# Substitutions in a minibinder against a PTS EIIA type-2 domain

The starting design is a 67-residue minibinder that lays two helices against a PTS EIIA type-2 domain-containing protein from Eubacteriales. Every structure and binding verdict here comes from a computed prediction, not a measurement.

Target sequence: MKNSASLYFAAAQSSAKYRKVRKEELKMIKDLLKPENIHFDVNPGHSKKSALKAISKLCGEHYSTIKESALYKNFVGREKIESTGFGGGIAIPHAKIDNLTNPFIAIVRFSKPVDWDSIDGKSVQVAIALVMPTVDTDNTHLEVLSHFSRKLADDEFLNRLLTEPDAVALYNYIIEQMGEELK

Starting design: MSLKKKLRRLMFLSLGLKMLIIDAEDNNNPHAEEIVRELAEEVKEAYEEVEEARRRRARSGGGEEEE

Folding the sequences together gives this model.
């Protein structure tokens, strides 16, 4: 039996539905995150905006149909609504963009901390950037946000994002952890 | 899990819920509502775990070691 009221609410919705969501979440993370989209030692410049520009440049290098300047504008636009500084040294900048068929995640560890207006007052060292098509009928970014919210609360998971020196090892760890959310 | 860890969990889940609410789109999509509701229930559970931990400390009246 799972631990408490969370299990109660999952059971009330149906155990079959809960297992389906878990399976789809694992599949989605493997479809969204690739080892080559994990970047270490990225120079963020001196501001949140310069950090978002660096992220946008990296994303544009992998997806030729995405204009770097348009992605940057959309990241900044989302920040204006409410900071994406999550806490614990993590930000989850996200944007929807035209001319993208499949959503993707880029994980960027900066060479130095960046002020991101996080509620806990900590500067950001790692950005988990979510880039979604403008039409997102599957609610992919909400699913990803909810799952990272759960995993970032785990001190060990958070520490691994901040400190793991090998990108492939970090990738494998994330894929494994996102499939074991039932703990 | 220590009370400090329970409070940290509550904080992170609450911040995630805030982001979901801000980013939630058109109410014609019941799947989006389900995602938000599920995280909201986890926030509620995390809060209840904090309350339980505080009650255990209060029950001990300071005679129990803090772990």

Binder helix 1 supplies most of the interface. Its F12, L15 and M19 gather around target F86, while its R8, K18 and D23 form salt bridges with target D155, E82 and R78, respectively. On helix 2, binder I35 rests against target L142 and E143, and binder E42 pairs with target R150.

Each candidate modifies the working design, meaning the best so far. Residues numbered above 67 are the target's, and lower numbers are the binder's unless marked otherwise.

## F12T and M19F

Could you tell me whether F12T with M19F improves affinity for the target? Yes, predicted affinity improves, and both substitutions enter the working design.

On helix 1, the smaller T12 keeps its predecessor's contacts with F86, L152 and A153, giving up G87. F19 meets T84, F86 and L145 as methionine did, and its rigid ring may fill that largely nonpolar patch better. The binder also shifts, letting R8 hydrogen-bond to the backbone of L152 and A153. Either substitution could be responsible.

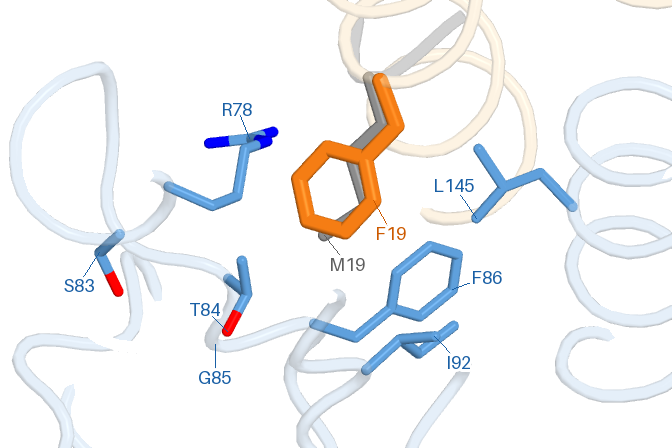
M19F is shown near target T84, F86 and L145, with the old side chain gray, the new one orange and target residues blue. These views use one predicted model apiece and draw its polar contacts as dashes; only those that persist from model to model count as bonds in the text.

## I22D and A32M

Would I regret ordering I22D with A32M? Probably, as predicted binding gets far worse.

I22 lay against E82, so aspartate there brings two negative charges together. M32, on helix 2, gains packing against L142, but the binder shifts and D23 loses hydrogen bonds to K96 and H141. Charge repulsion is a plausible cause, though the larger residue at 32 may contribute.

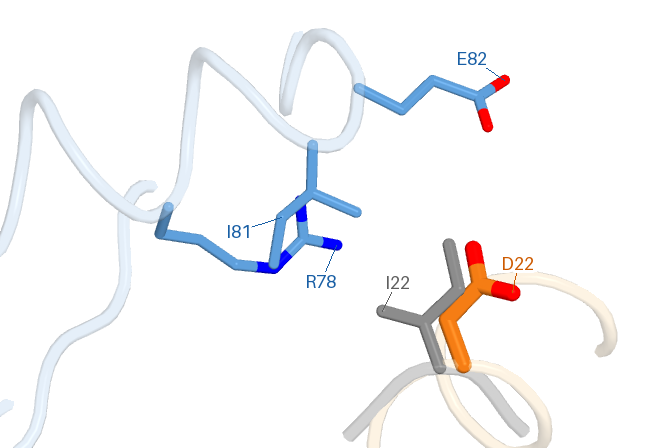
I22D is shown beside target R78, I81 and E82.

## K5R and R8M

Should I prioritize K5R with R8M? No, move it down the list, because predicted binding falls.

Near the start of helix 1, R5 forms a salt bridge with D155, which K5 only grazed. M8, however, has no lasting contact, surrendering arginine's salt bridge and its hydrogen bonds to the target backbone. Pairing with D155 from another position apparently cannot make up for vacating this site.

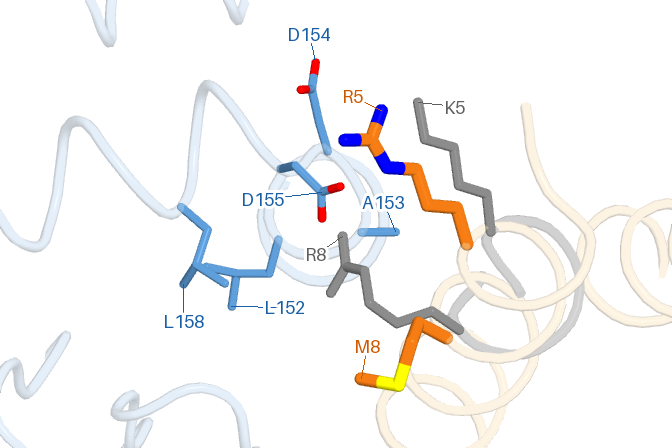
R8M and K5R are shown with target L152, A153 and D155.

## K18Y, F19E and I35F

Is the K18Y, F19E and I35F candidate a tighter or looser binder than the working design? Much looser, by prediction.

E19 gains a salt bridge to R78 but loses the ring's packing against T84 and L145. Placing a carboxylate beside F86 probably costs more in lost hydration than that bridge repays. Meanwhile, Y18 trades the E82 salt bridge for a hydrogen bond and contact with I119, and F35 keeps isoleucine's neighbours. Their separate effects are unresolved.

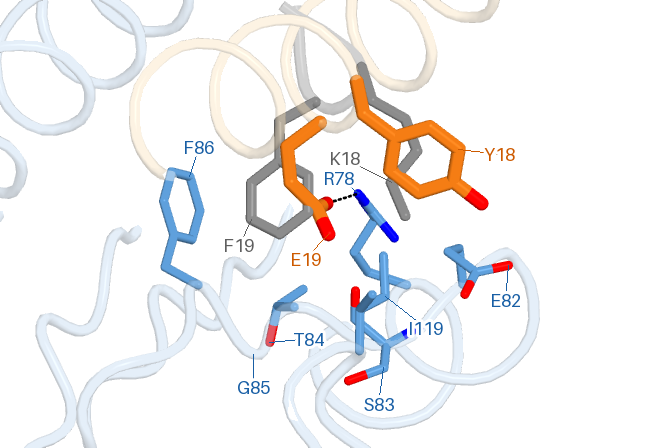
F19E and K18Y are shown among target R78, E82, F86 and I119.

## K4R, I22R and I35L

What do K4R, I22R and I35L do to binding? They weaken predicted binding sharply.

Position 4 has no stable target contact with either side chain. Binder R22 gains a salt bridge to E82, while K18 stops packing there and F19 leaves L145. L35 keeps L142 and E143 but loses N139. Leucine's different branching may fit less well, although these modest changes do not clearly explain so large a drop.

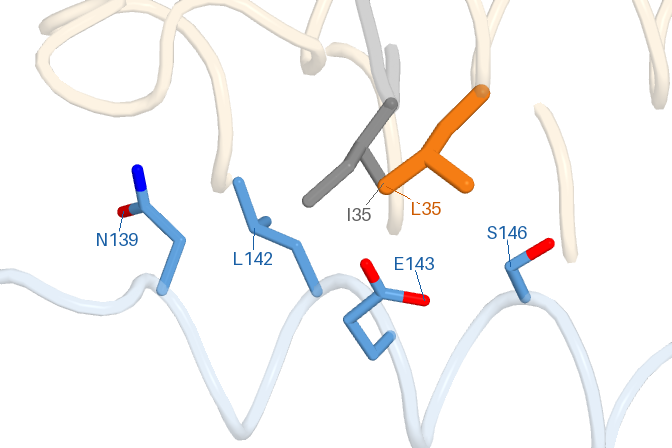
I35L is shown with target N139, L142 and E143.

## S14T, L15I and H31R

Do S14T, L15I and H31R improve this binder's affinity? Yes, computed affinity rises, and all three are carried forward.

On helix 2, R31 turns histidine's hydrogen bond with E143 into a salt bridge, despite approaching the target's own positively charged R22. I15 retains leucine's contacts with F86 and I119, and position 14 stays out of steady contact. The new charge pair is the likeliest benefit, but it is not tested alone.

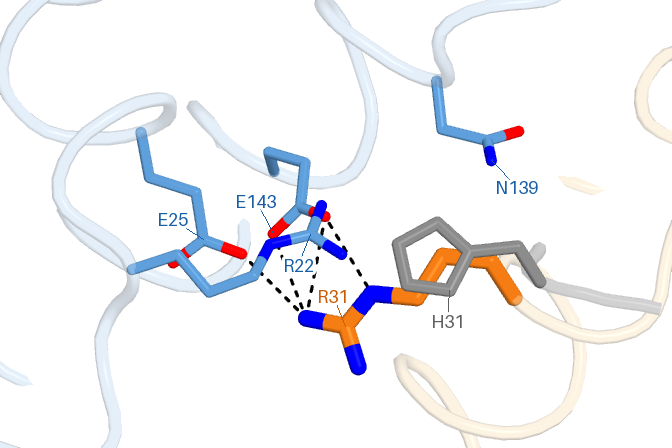
H31R is shown with the target's R22, E25, N139 and E143.

## N27A and E67D

Is N27A with E67D an order I would regret? Not really, since predicted binding is about the same. The working design stays as it is.

In the loop between the helices, N27 hydrogen-bonds to N139 and the D136 backbone and leans on L142. Alanine gives up nearly all of this, while position 67 has no steady contact either way. Those loop hydrogen bonds may be worth little more than the bonds to water that replace them.

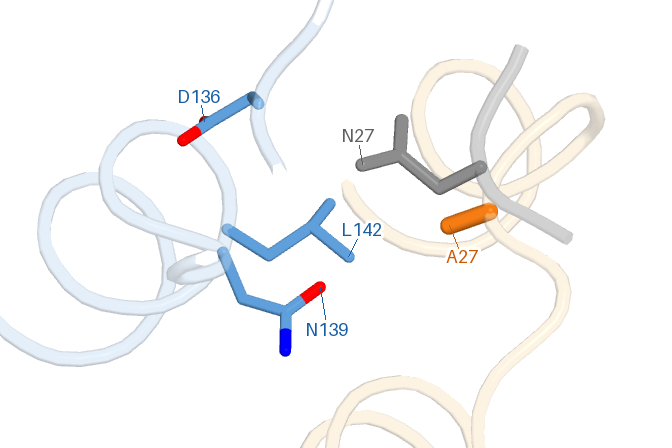
N27A is shown near target D136, N139 and L142.

## R8F, E25A and E42L

Does the R8F, E25A and E42L candidate deserve priority? No, predicted binding falls steeply.

The complex cannot be modelled reliably, so the new contacts are unknown. The substitutions remove the charges that paired R8 with D155 and E42 with R150, whereas binder E25 had no steady partner in the working design. Either lost pair could matter, and this candidate cannot distinguish them.

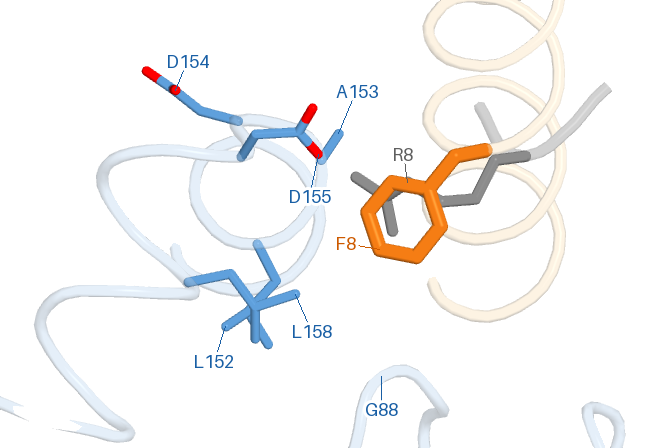
R8F is shown with target L152, A153, D155 and L158.

## R8L and A32R

Relative to the working design, does R8L with A32R bind more tightly or more loosely? More loosely, according to the prediction.

L8 only brushes D155, replacing none of arginine's polar bonds. R32 reaches L142 and hydrogen-bonds to N139, but N27 loses its bonds to N139 and D136. The gain at 32 thus looks like an exchange, leaving the loss at 8 uncompensated.

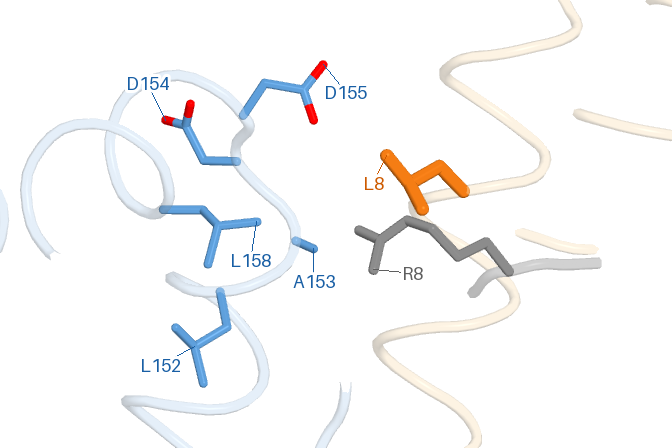
R8L is shown beside target L152, A153 and D155.

## K5N, G16Y and E42F

How do K5N, G16Y and E42F affect binding? They greatly weaken it in the prediction.

No trustworthy placement of the binder emerges. K5 had made only glancing contact with D155. G16 lies close to F86 and S149, where a tyrosine may have no room, and F42 cannot form the salt bridge to R150. Crowding and lost charge pairing are both reasonable suspects.

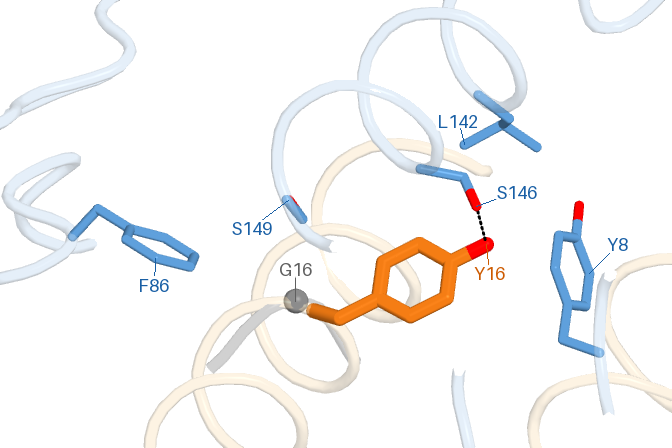
G16Y is shown among target F86, S146 and S149.

## I22R and E64D

Can you tell me whether I22R with E64D improves affinity? No, predicted affinity holds steady, and neither substitution is kept.

Binder R22 replaces isoleucine's packing against E82 with a salt bridge and also reaches I81. Position 64, in the tail, makes no lasting contact. Since K18 already pairs with E82, another positive partner may add little.

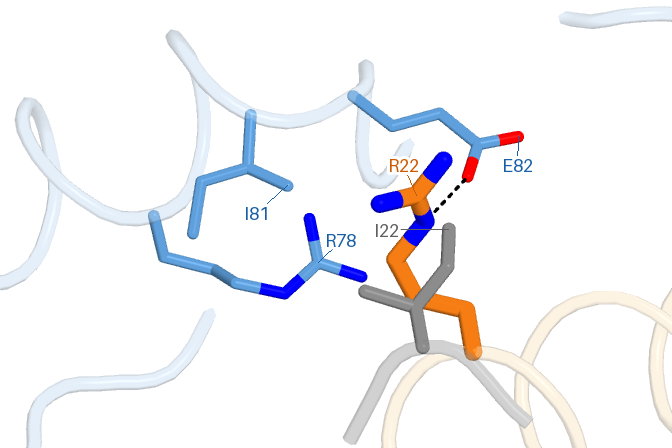
I22R is shown with target R78, I81 and E82.

## K18H, A32N and E38D

Would I be sorry to have ordered K18H, A32N and E38D? Probably, for binding is expected to worsen.

Histidine is shorter than lysine and mostly uncharged, and H18 loses both the packing and the salt bridge with E82. N32 gains contact with L142 as A24 loses it, and F19 and D23 come away from L145. Position 38 only skims R150 in either form. The lost lysine bridge is a likely contributor, though again a larger residue at 32 accompanies the decline.

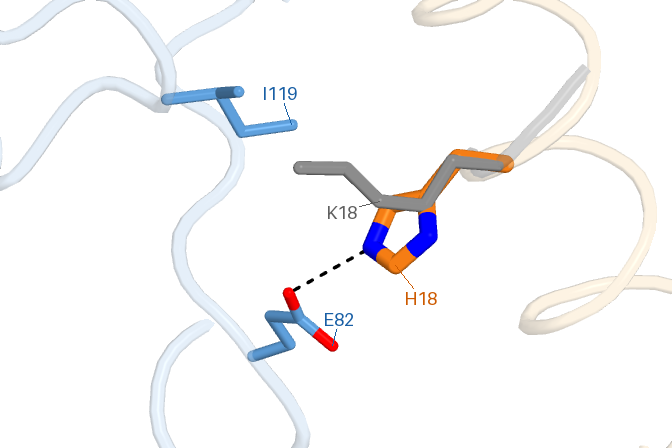
K18H is shown near target E82 and I119, with the old binder laid onto the new pose.

## R8F and I35L

Should R8F with I35L be among the first binders I make? No, its predicted binding is weaker.

F8 loses arginine's polar bonds but, unlike methionine or leucine, settles against A153, D155 and L158. L35 touches L142 and E143 just as isoleucine did, and N27 loses its bond to D136. The contacts alone do not reveal which substitution is costly, although I35L also appeared in an earlier weakened candidate.

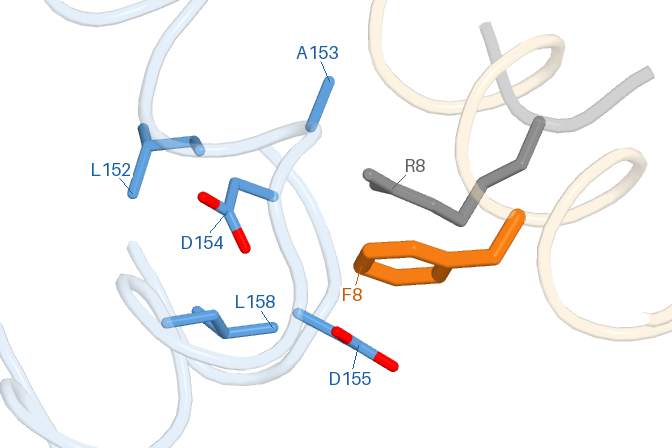
R8F is shown alongside target A153, D155 and L158.

## I22R and E42L

Is I22R with E42L tighter or looser than the working design? It is predicted to be far looser.

There is no dependable model of the complex to inspect. However, I22R was tolerated alongside E64D, which points to E42L. Leucine cannot offer R150 a negative partner, and every candidate with a nonpolar residue at 42 loses its well-defined binding position. This suggests that the salt bridge anchors helix 2.

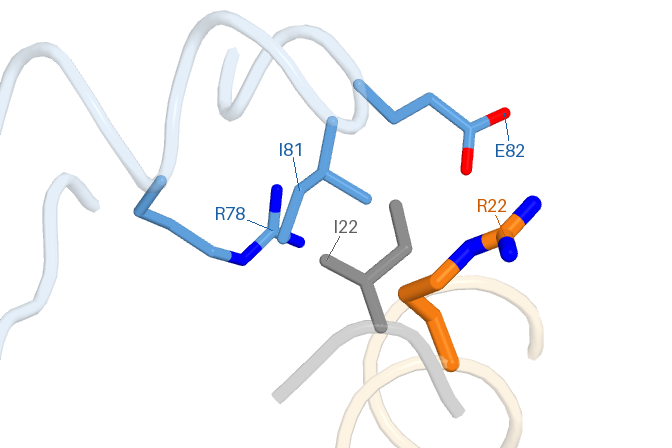
I22R is shown near target R78, I81 and E82.

## I21R and I22R

What does I21R with I22R do to binding? Nothing notable in the prediction, so the working design is unchanged.

Position 21 has no steady target partner as either isoleucine or arginine. Binder R22 again meets I81 and bridges to E82, while F19 loses contact with L145. As before, an added salt bridge brings no evident net benefit.

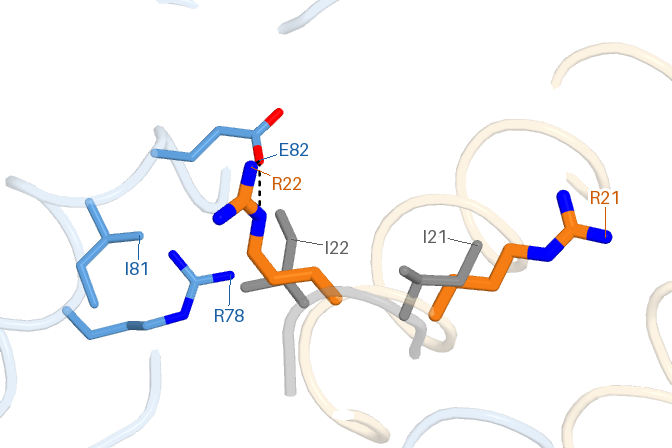
I22R and I21R are shown with target R78, I81 and E82.

## R8F and I22R

Does combining R8F with I22R improve affinity? No, modelled affinity stays about level, and the pair is not adopted.

F8 again lies against A153, D155 and L158, while binder R22 only grazes R78, I81 and E82. Since I22R appears neutral elsewhere on this working design, aromatic packing seems able to stand in for R8's polar bonds. That makes I35L the likelier liability in its earlier pairing with R8F.

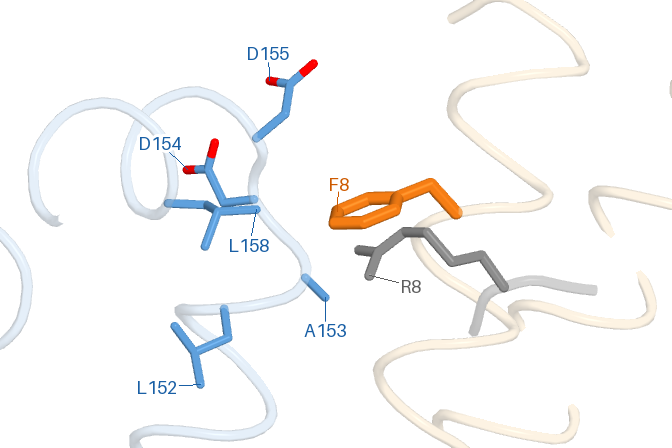
R8F is shown next to target A153, D155 and L158.

## I15T, N29A and I35A

Would I regret choosing I15T, N29A and I35A? Probably, because predicted binding drops a long way.

All three side chains shrink. T15 keeps F86 but loses I119, A29 gives up the loop's hydrogen bond from that position to N139, and A35 no longer fills the space against L142 and E143. A24 and N27 also lose their packing against L142. Uncovering this nonpolar target residue may explain much of the decline, though no substitution is isolated.

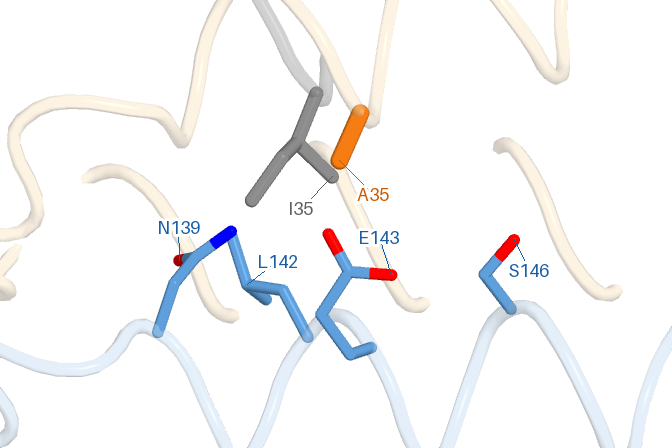
I35A is shown with target N139, L142, E143 and S146.

## The resulting design

The best design overall carries F12T, S14T, L15I, M19F and H31R. It is predicted to bind far better than the start, with a confidently modelled interface.

Final sequence: MSLKKKLRRLMTLTIGLKFLIIDAEDNNNPRAEEIVRELAEEVKEAYEEVEEARRRRARSGGGEEEE

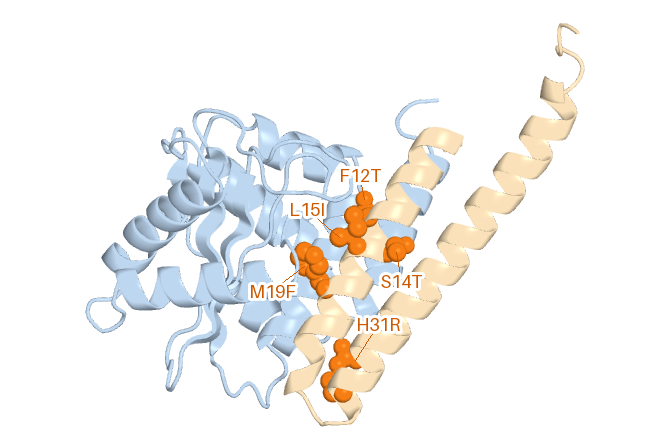
The whole final complex is shown with the target pale blue, the binder pale orange and the side chains that differ from the start as orange spheres.

## What this target wants from a binder

The predictions favor a largely nonpolar centre on helix 1, with T12, I15 and F19 around target F86, and L20 against target L142 and L145. On helix 2 they favor isoleucine at 35, where candidates bearing leucine, phenylalanine or alanine all fare worse.

Around that centre they favor complementary charges: binder E42 with target R150 above all, then binder K18 with target E82 and binder R31 with target E143. Binder D23 engages target R78, H94 and H141, though it is never varied. Position 8 seems to need a side chain that stays engaged near target A153 and D155, as arginine and phenylalanine do. Binder positions 21 and 22 tolerate arginine, and 27 tolerates alanine.

The predictions argue against acidic residues at 19 or 22, nonpolar residues at 42, and added bulk at 16 or 32. Because the substitutions come in groups, these preferences remain inferences, firmest where several candidates agree.